Designing a minibinder against chorismate mutase

The target is chorismate mutase from Brevundimonas sp.

Target sequence: MSGDLKRLRDRIDRLDRALVRRLAERQRLVEAVARIKADPLRARDPRRVEDVIANILRSAAEQGLSPDIAEPVWRLLMDRCADHETAILVSAGESPQPEPDHDGACCGCKFDAVALAQGARAGGGG

Starting binder: SREAVRAIVPILSTIQLLPQMSDEEARRKFEENLRGLREIKFSRRLKRKALRLLKRAYEEATTERAKRIIERLQEGARAQ

Co-folded model of the target and the binder:
Amino acid sequence: MSGDLKRLRDRIDRLDRALVRRLAERQRLVEAVARIKADPLRARDPRRVEDVIANILRSAAEQGLSPDIAEPVWRLLMDRCADHETAILVSAGESPQPEPDHDGACCGCKFDAVALAQGARAGGGG
Amino acid sequence: SREAVRAIVPILSTIQLLPQMSDEEARRKFEENLRGLREIKFSRRLKRKALRLLKRAYEEATTERAKRIIERLQEGARAQ
Repeated sequence: MSGDLKRLRDRIDRLDRALVRRLAERQRLVEAVARIKADPLRARDPRRVEDVIANILRSAAEQGLSPDIAEPVWRLLMDRCADHETAILVSAGESPQPEPDHDGACCGCKFDAVALAQGARAGGGG
Repeated sequence: SREAVRAIVPILSTIQLLPQMSDEEARRKFEENLRGLREIKFSRRLKRKALRLLKRAYEEATTERAKRIIERLQEGARAQ
């Protein structure tokens, strides 16, 4: 009896580690989206939220995950991600950069504009 | 600093969500945002950035309620 419970808890723990890895991957994509949008006043997109929820609920039905679990979890996740995106964009303006003075001569700063040239669906709201 | 960013993020979140809020919810969120502002000291750079974003938000606001809330948040941020 208690050995069965321990085995189930060990399996849940392994699944939780895998979920954390996937959420971290999702977080990195959300951060990339934030950098493309580049506007801390536009991190939230209610239409995108509802699209994502509809997609998640279809996937939950296919996989047998209760919508009573899936919907509030994804709504909270997206809310936290929107604030995370906003924080990244607000923090980015704090890096120390010399302000040009007088002539504005910029001495050999290199510029690389090739970041995410392919990437089909950088949708909003992550 | 992280604490100053944490005060600004809820303000920007409130502004983005205002169109979906009742008057009572908006008032409650505004008071929470003001309290957070009073508790945190901003660097000059972060204060300037916050005020620029709040000015943009004011210019884009479509209701008088939103404009009044944003003006009071501007006053709170300027006092830092």

All structures and binding effects here come from computation, not measurement.

Candidate 1. The predicted outcome of p.Val9Met, p.Leu46Thr, p.Arg56Ala and p.Glu60Leu for engagement of the target is a large loss. No reliable pose emerges. In the starting binder, Val9 on helix 1 rests against target Asp83, Thr86 and Ala87. On helix 3, Leu46 meets target Glu94, while Arg56 and Glu60 form salt bridges with target Asp39 and Arg42. Removing those charges may contribute.

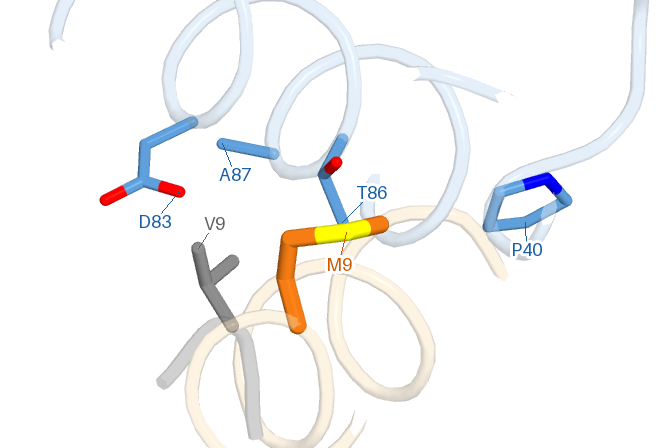
p.Val9Met overlaid on the earlier pose near target Asp83, Thr86 and Ala87, with the old side chain gray, the new orange and target residues blue. Dashes in these pictures mark polar contacts in a single prediction; only those that persist from model to model count as bonds in the text.

Candidate 2. The modelled affinity conferred by p.Val9Asn and p.Gln16Arg trails far behind that of the running best. The binder's placement becomes uncertain. Gln16, on helix 1, had hydrogen-bonded to the target backbone at Pro40, Ala43 and Arg44. Arginine may be unwelcome so near target Arg44, and asparagine makes a greasy contact polar.

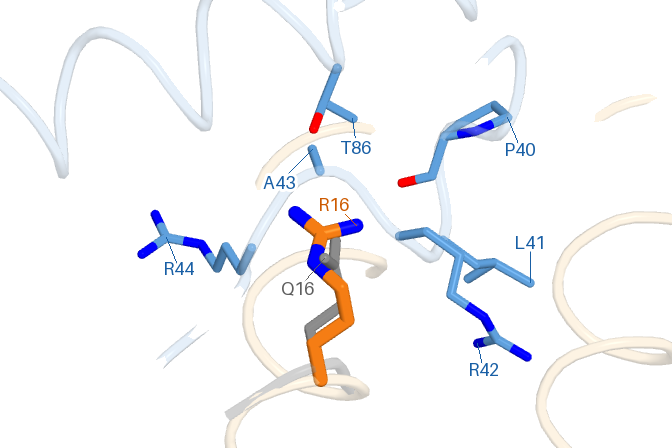
p.Gln16Arg overlaid on the earlier pose beside target Pro40, Ala43 and Arg44.

Candidate 3. p.Leu46Tyr and p.Leu53Glu on the binder: predicted binding down against the running best. Tyr46 adds a hydrogen bond to target Glu94. On helix 3, however, Leu53 had covered target Pro40 and Leu41; glutamate keeps only Pro40 and sits near the like-charged target Asp39. That repulsion plausibly outweighs the new bond.

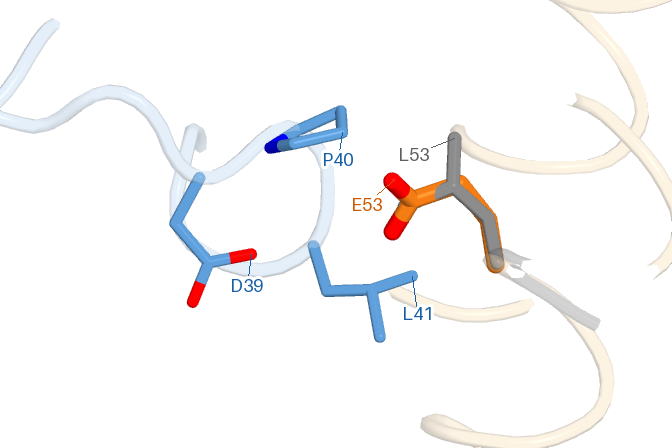
p.Leu53Glu with target Asp39, Pro40 and Leu41.

Candidate 4. With p.Ser13Ala and p.Leu53Arg, the expected outcome is a large loss. No dependable complex is found. Alanine cannot make Ser13's hydrogen bond from helix 1 to target Arg44, and arginine brings charge to the nonpolar patch at target Pro40 and Leu41. This candidate cannot separate the effects.

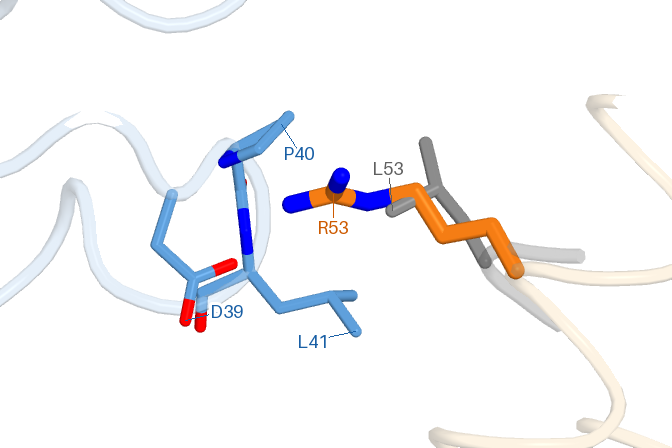
p.Leu53Arg overlaid on the earlier pose near target Asp39, Pro40 and Leu41.

Candidate 5. The affinity predicted with p.Val9Tyr, p.Ser13Asp, p.Arg45Val and p.Ala57Thr falls far short of the running best. The pose is unresolved. On helix 3, Arg45 had hydrogen-bonded to the backbone of target Ser95, and Ala57 had touched target Leu41. Valine's side chain cannot make that bond, and tyrosine may crowd position 9.

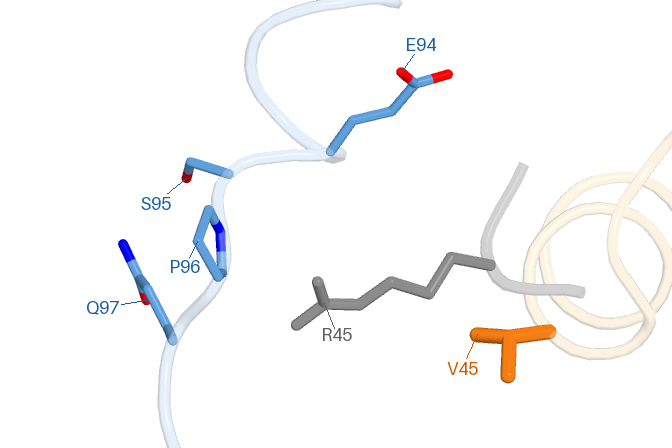
p.Arg45Val overlaid on the earlier pose near target Glu94 and Ser95.

Candidate 6. p.Leu17Gln and p.Glu71Ala on the binder: computed binding up. Gln17, on helix 1, lies against target Arg44 as leucine did, and its amide may better suit that charged neighbor. Position 71, on helix 4, has no lasting target contact. Binder Gln16 trades bonds to the backbone of target Ala43 and Arg44 for others to Arg44 and Thr86. Both edits enter the running best.

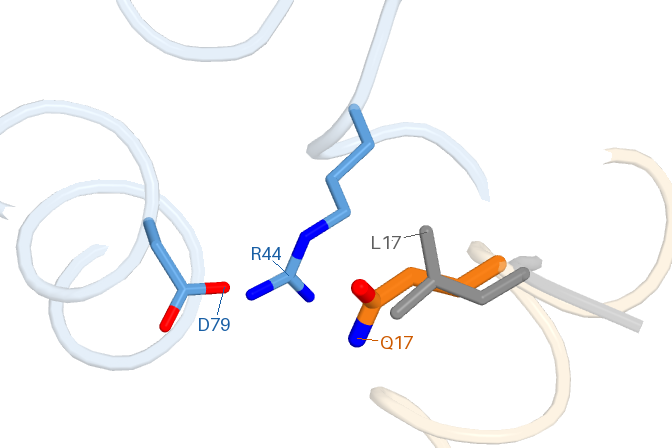
p.Leu17Gln with target Arg44 and Asp79.

Candidate 7. For p.Val5Ala, p.Arg45Gly, p.Leu53Tyr and p.Glu60Leu, the modelled outcome is a large loss. Ala5, on helix 1, still meets target Ala87, and Tyr53 still meets target Pro40. Leu60 forfeits the salt bridge to target Arg42 and only grazes Leu41. Gly45 loses a faint contact with target Glu94 and may loosen helix 3.

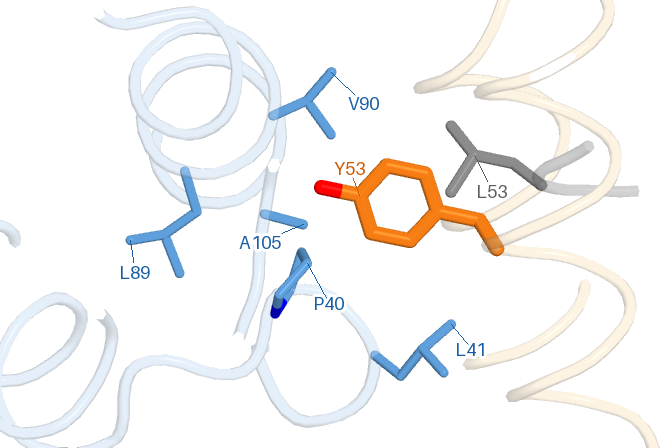
p.Leu53Tyr with target Pro40, Leu41 and Val90.

Candidate 8. The expected affinity from p.Leu12Val and p.Leu53Phe is far below that of the running best. Val12, on helix 1, retains target Thr86 and adds Pro40, while Phe53 keeps leucine's contact with Pro40. The contacts do not explain the drop; side-chain shape may matter.

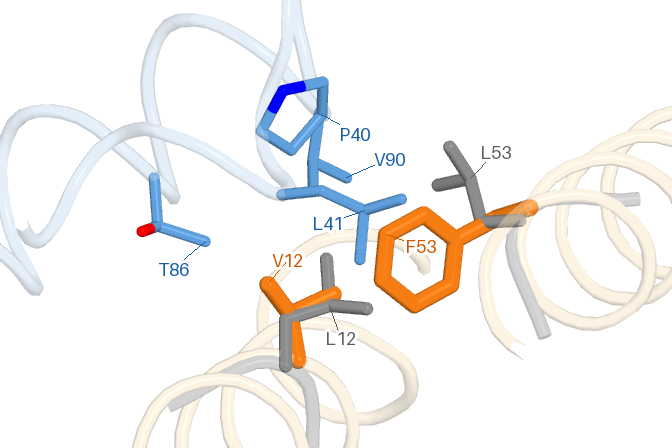
p.Leu12Val and p.Leu53Phe with target Pro40, Leu41 and Thr86.

Candidate 9. p.Ala7Val, p.Pro10Ser, p.Ser13Ala and p.Phe42Leu on the binder: predicted binding up. Ala13 gives up serine's hydrogen bonds to target Arg44 and Asp83, merely brushing them. Positions 7 and 10 on helix 1 and loop position 42 make no sustained target contact. Contacts leave the gain unexplained, though removing proline may steady the helix. All these edits carry forward, and alanine's tolerance here casts suspicion on Arg53 in candidate 4.

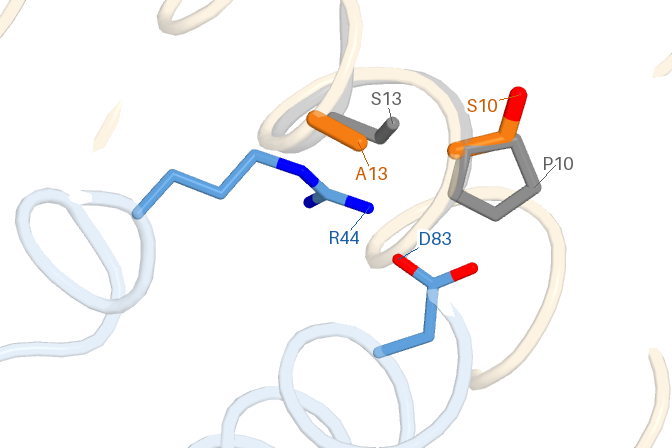
p.Ser13Ala and p.Pro10Ser with target Arg44 and Asp83, the old binder overlaid on the new pose.

Candidate 10. The computed outcome of p.Val5Asn, p.Leu12Gln, p.Leu53Phe and p.Glu60His is a large loss. The binder finds no convincing placement. Polar amides replace the hydrocarbon that met target Ala87 and Thr86, plausibly weakening helix 1's grip. Position 53 again grows, and histidine cannot reproduce Glu60's charge pairing with target Arg42.

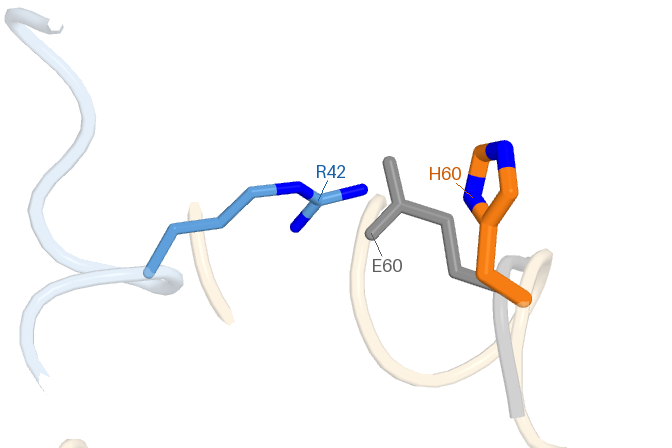
p.Glu60His overlaid on the earlier pose near target Arg42.

Candidate 11. The affinity modelled for p.Ala13Val and p.Ala57Met trails that of the running best. Val13 presses on target Arg44, and Met57 keeps target Leu41. Binder Val5 and Leu12 find new partners, but Val9 leaves target Asp83, Leu12 leaves Thr86, and Gln16 loses its bond to Pro40. The added bulk may displace helix 1.

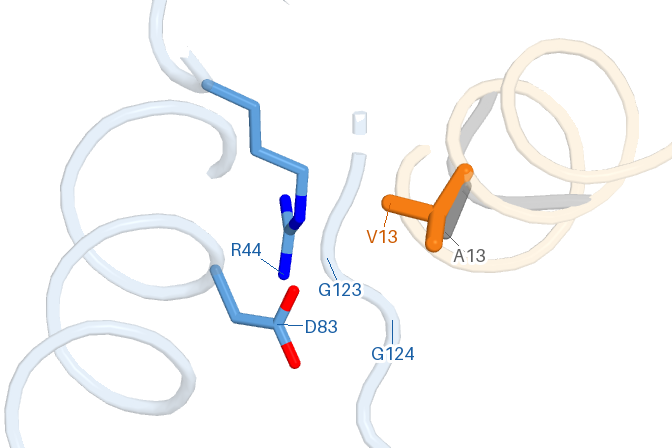
p.Ala13Val with target Arg44 and Asp83, the old binder overlaid on the new pose.

Candidate 12. p.Val5Lys, p.Arg45Leu, p.Lys49Trp and p.Arg56Thr on the binder: expected binding sharply down. No trustworthy pose remains. Lys49, on helix 3, had bonded to the backbone of target Leu89 and Val90, where tryptophan may be too bulky. Thr56 cannot form the salt bridge to target Asp39, and Lys5 puts charge at a nonpolar contact.

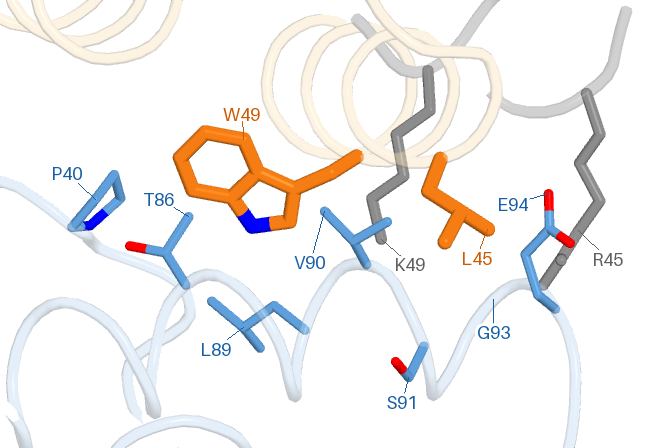
p.Lys49Trp and p.Arg45Leu with target Leu89, Val90, Gly93 and Glu94.

Candidate 13. The predicted result of p.Val9Asn and p.Gln20Ile is a large loss. The complex is again poorly defined. Gln20, on helix 1, had only skimmed target Pro46, so losing valine's fit against target Asp83, Thr86 and Ala87 is the likelier cause.

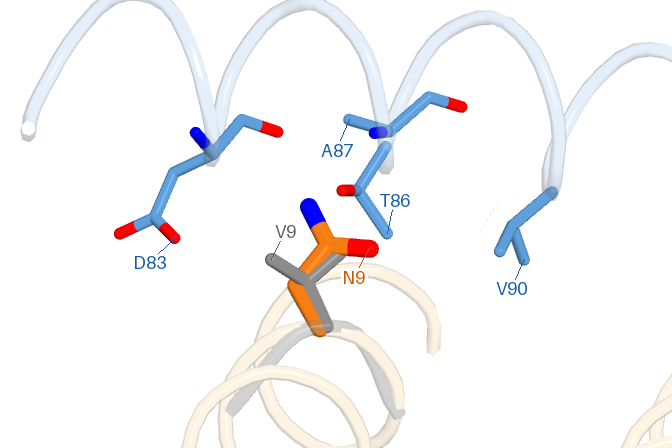
p.Val9Asn overlaid on the earlier pose near target Asp83, Thr86 and Ala87.

Candidate 14. The computed affinity with p.Val9Ala, p.Gln16Leu, p.Leu53Ile and p.Glu60Asn lags far behind the running best. No clear pose results. Leu16 lacks the amide that bonded to the target's loop backbone, and Asn60 lacks the charge for target Arg42. The nonpolar side chains at 9 and 53 also change shape, so the cause may be shared.

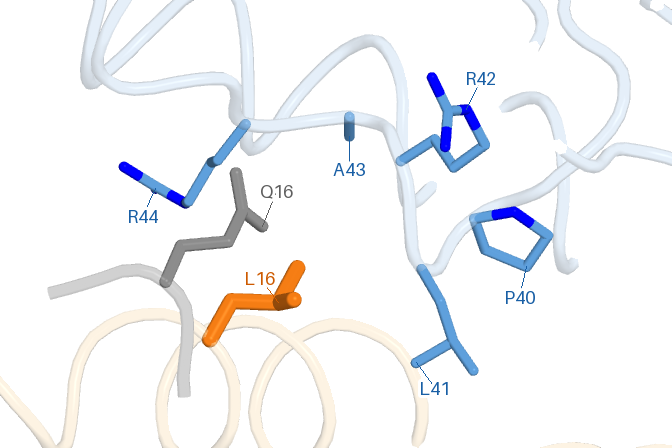
p.Gln16Leu with target Pro40, Ala43 and Arg44.

Candidate 15. p.Ile8Val and p.Lys49Asp on the binder: modelled binding up. Val8, on helix 1, preserves the contact with target Val90. Asp49 surrenders lysine's backbone bonds and scarcely reaches target Gly93. Binder Arg45 now bonds to Gly93's backbone, and Gln16 regains bonds to target Arg44 and Thr86. Aspartate may help position Arg45, though neither edit is tested alone. Both are kept.

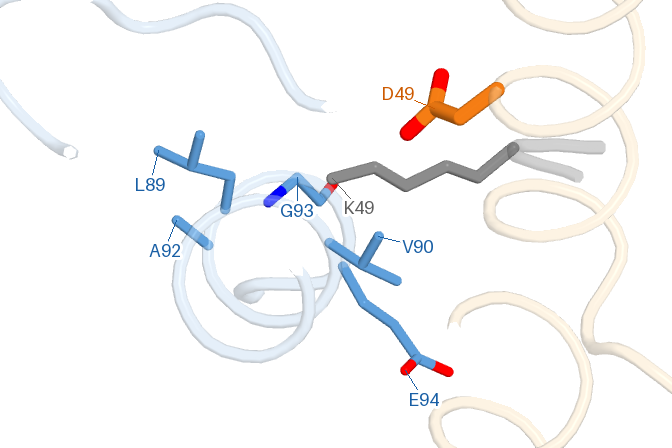
p.Lys49Asp with target Leu89, Val90 and Gly93.

Candidate 16. The expected outcome of p.Val8Ile and p.Gln16Val is a loss. Ile8 still touches target Val90. Val16 leans on target Arg44 and Pro46 but cannot make glutamine's hydrogen bonds to Pro40, Arg44 and Thr86, which probably accounts for much of the decline. Binder Leu12 also leaves target Thr86.

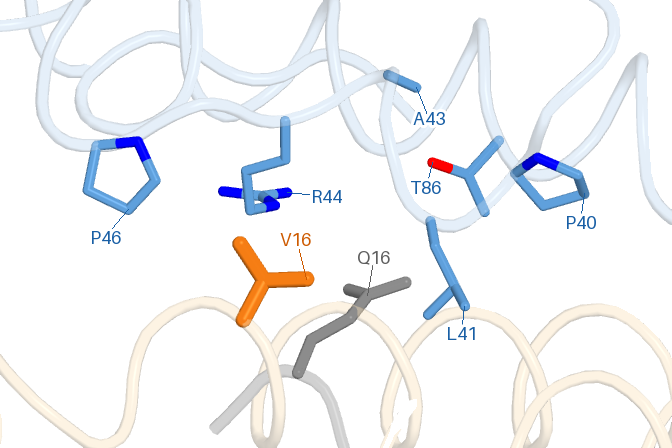
p.Gln16Val with target Pro40, Arg44, Pro46 and Thr86.

The best design overall is candidate 15, predicted to bind far better than the start. It carries p.Ala7Val, p.Ile8Val, p.Pro10Ser, p.Ser13Ala, p.Leu17Gln, p.Phe42Leu, p.Lys49Asp and p.Glu71Ala.

Final binder: SREAVRVVVSILATIQQLPQMSDEEARRKFEENLRGLREIKLSRRLKRDALRLLKRAYEEATTERAKRIIARLQEGARAQ

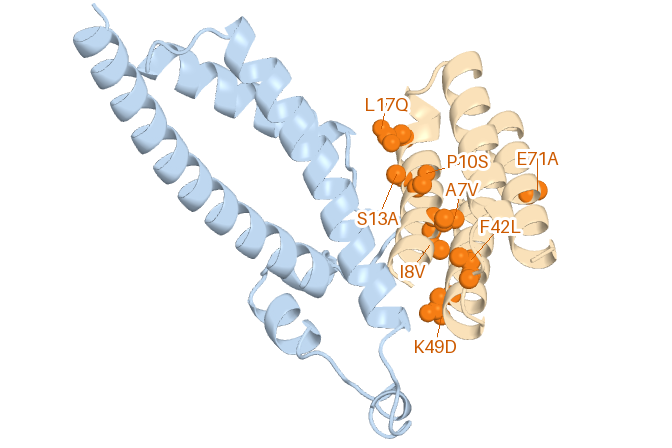
The final complex, target pale blue and binder pale orange, with side chains that differ from the start as orange spheres.

On binder helix 1, the predictions favor modest nonpolar side chains, Val5, Val8, Val9 and Leu12, against the target helix bearing Thr86, Ala87 and Val90. They also favor a small residue at 13 and glutamines at 16 and 17 beside target Arg44, with Gln16 supplying hydrogen bonds.

On helix 3, they favor Leu53 and Ala57 against the target's Pro40–Leu41 patch, Arg56 paired with target Asp39, and Arg45 and Leu46 along target Gly93 to Ser95. Lysine at 49 appears dispensable. Glu60 is retained, although its salt bridge is not among the final contacts.

The predictions discourage polar replacements at 5, 9 and 12, charge or aromatic bulk at 53, and loss of the amide at 16. Every candidate altering Val9, Gln16 or Leu53 is predicted to bind less well, but each carries other edits, so these preferences remain inferences.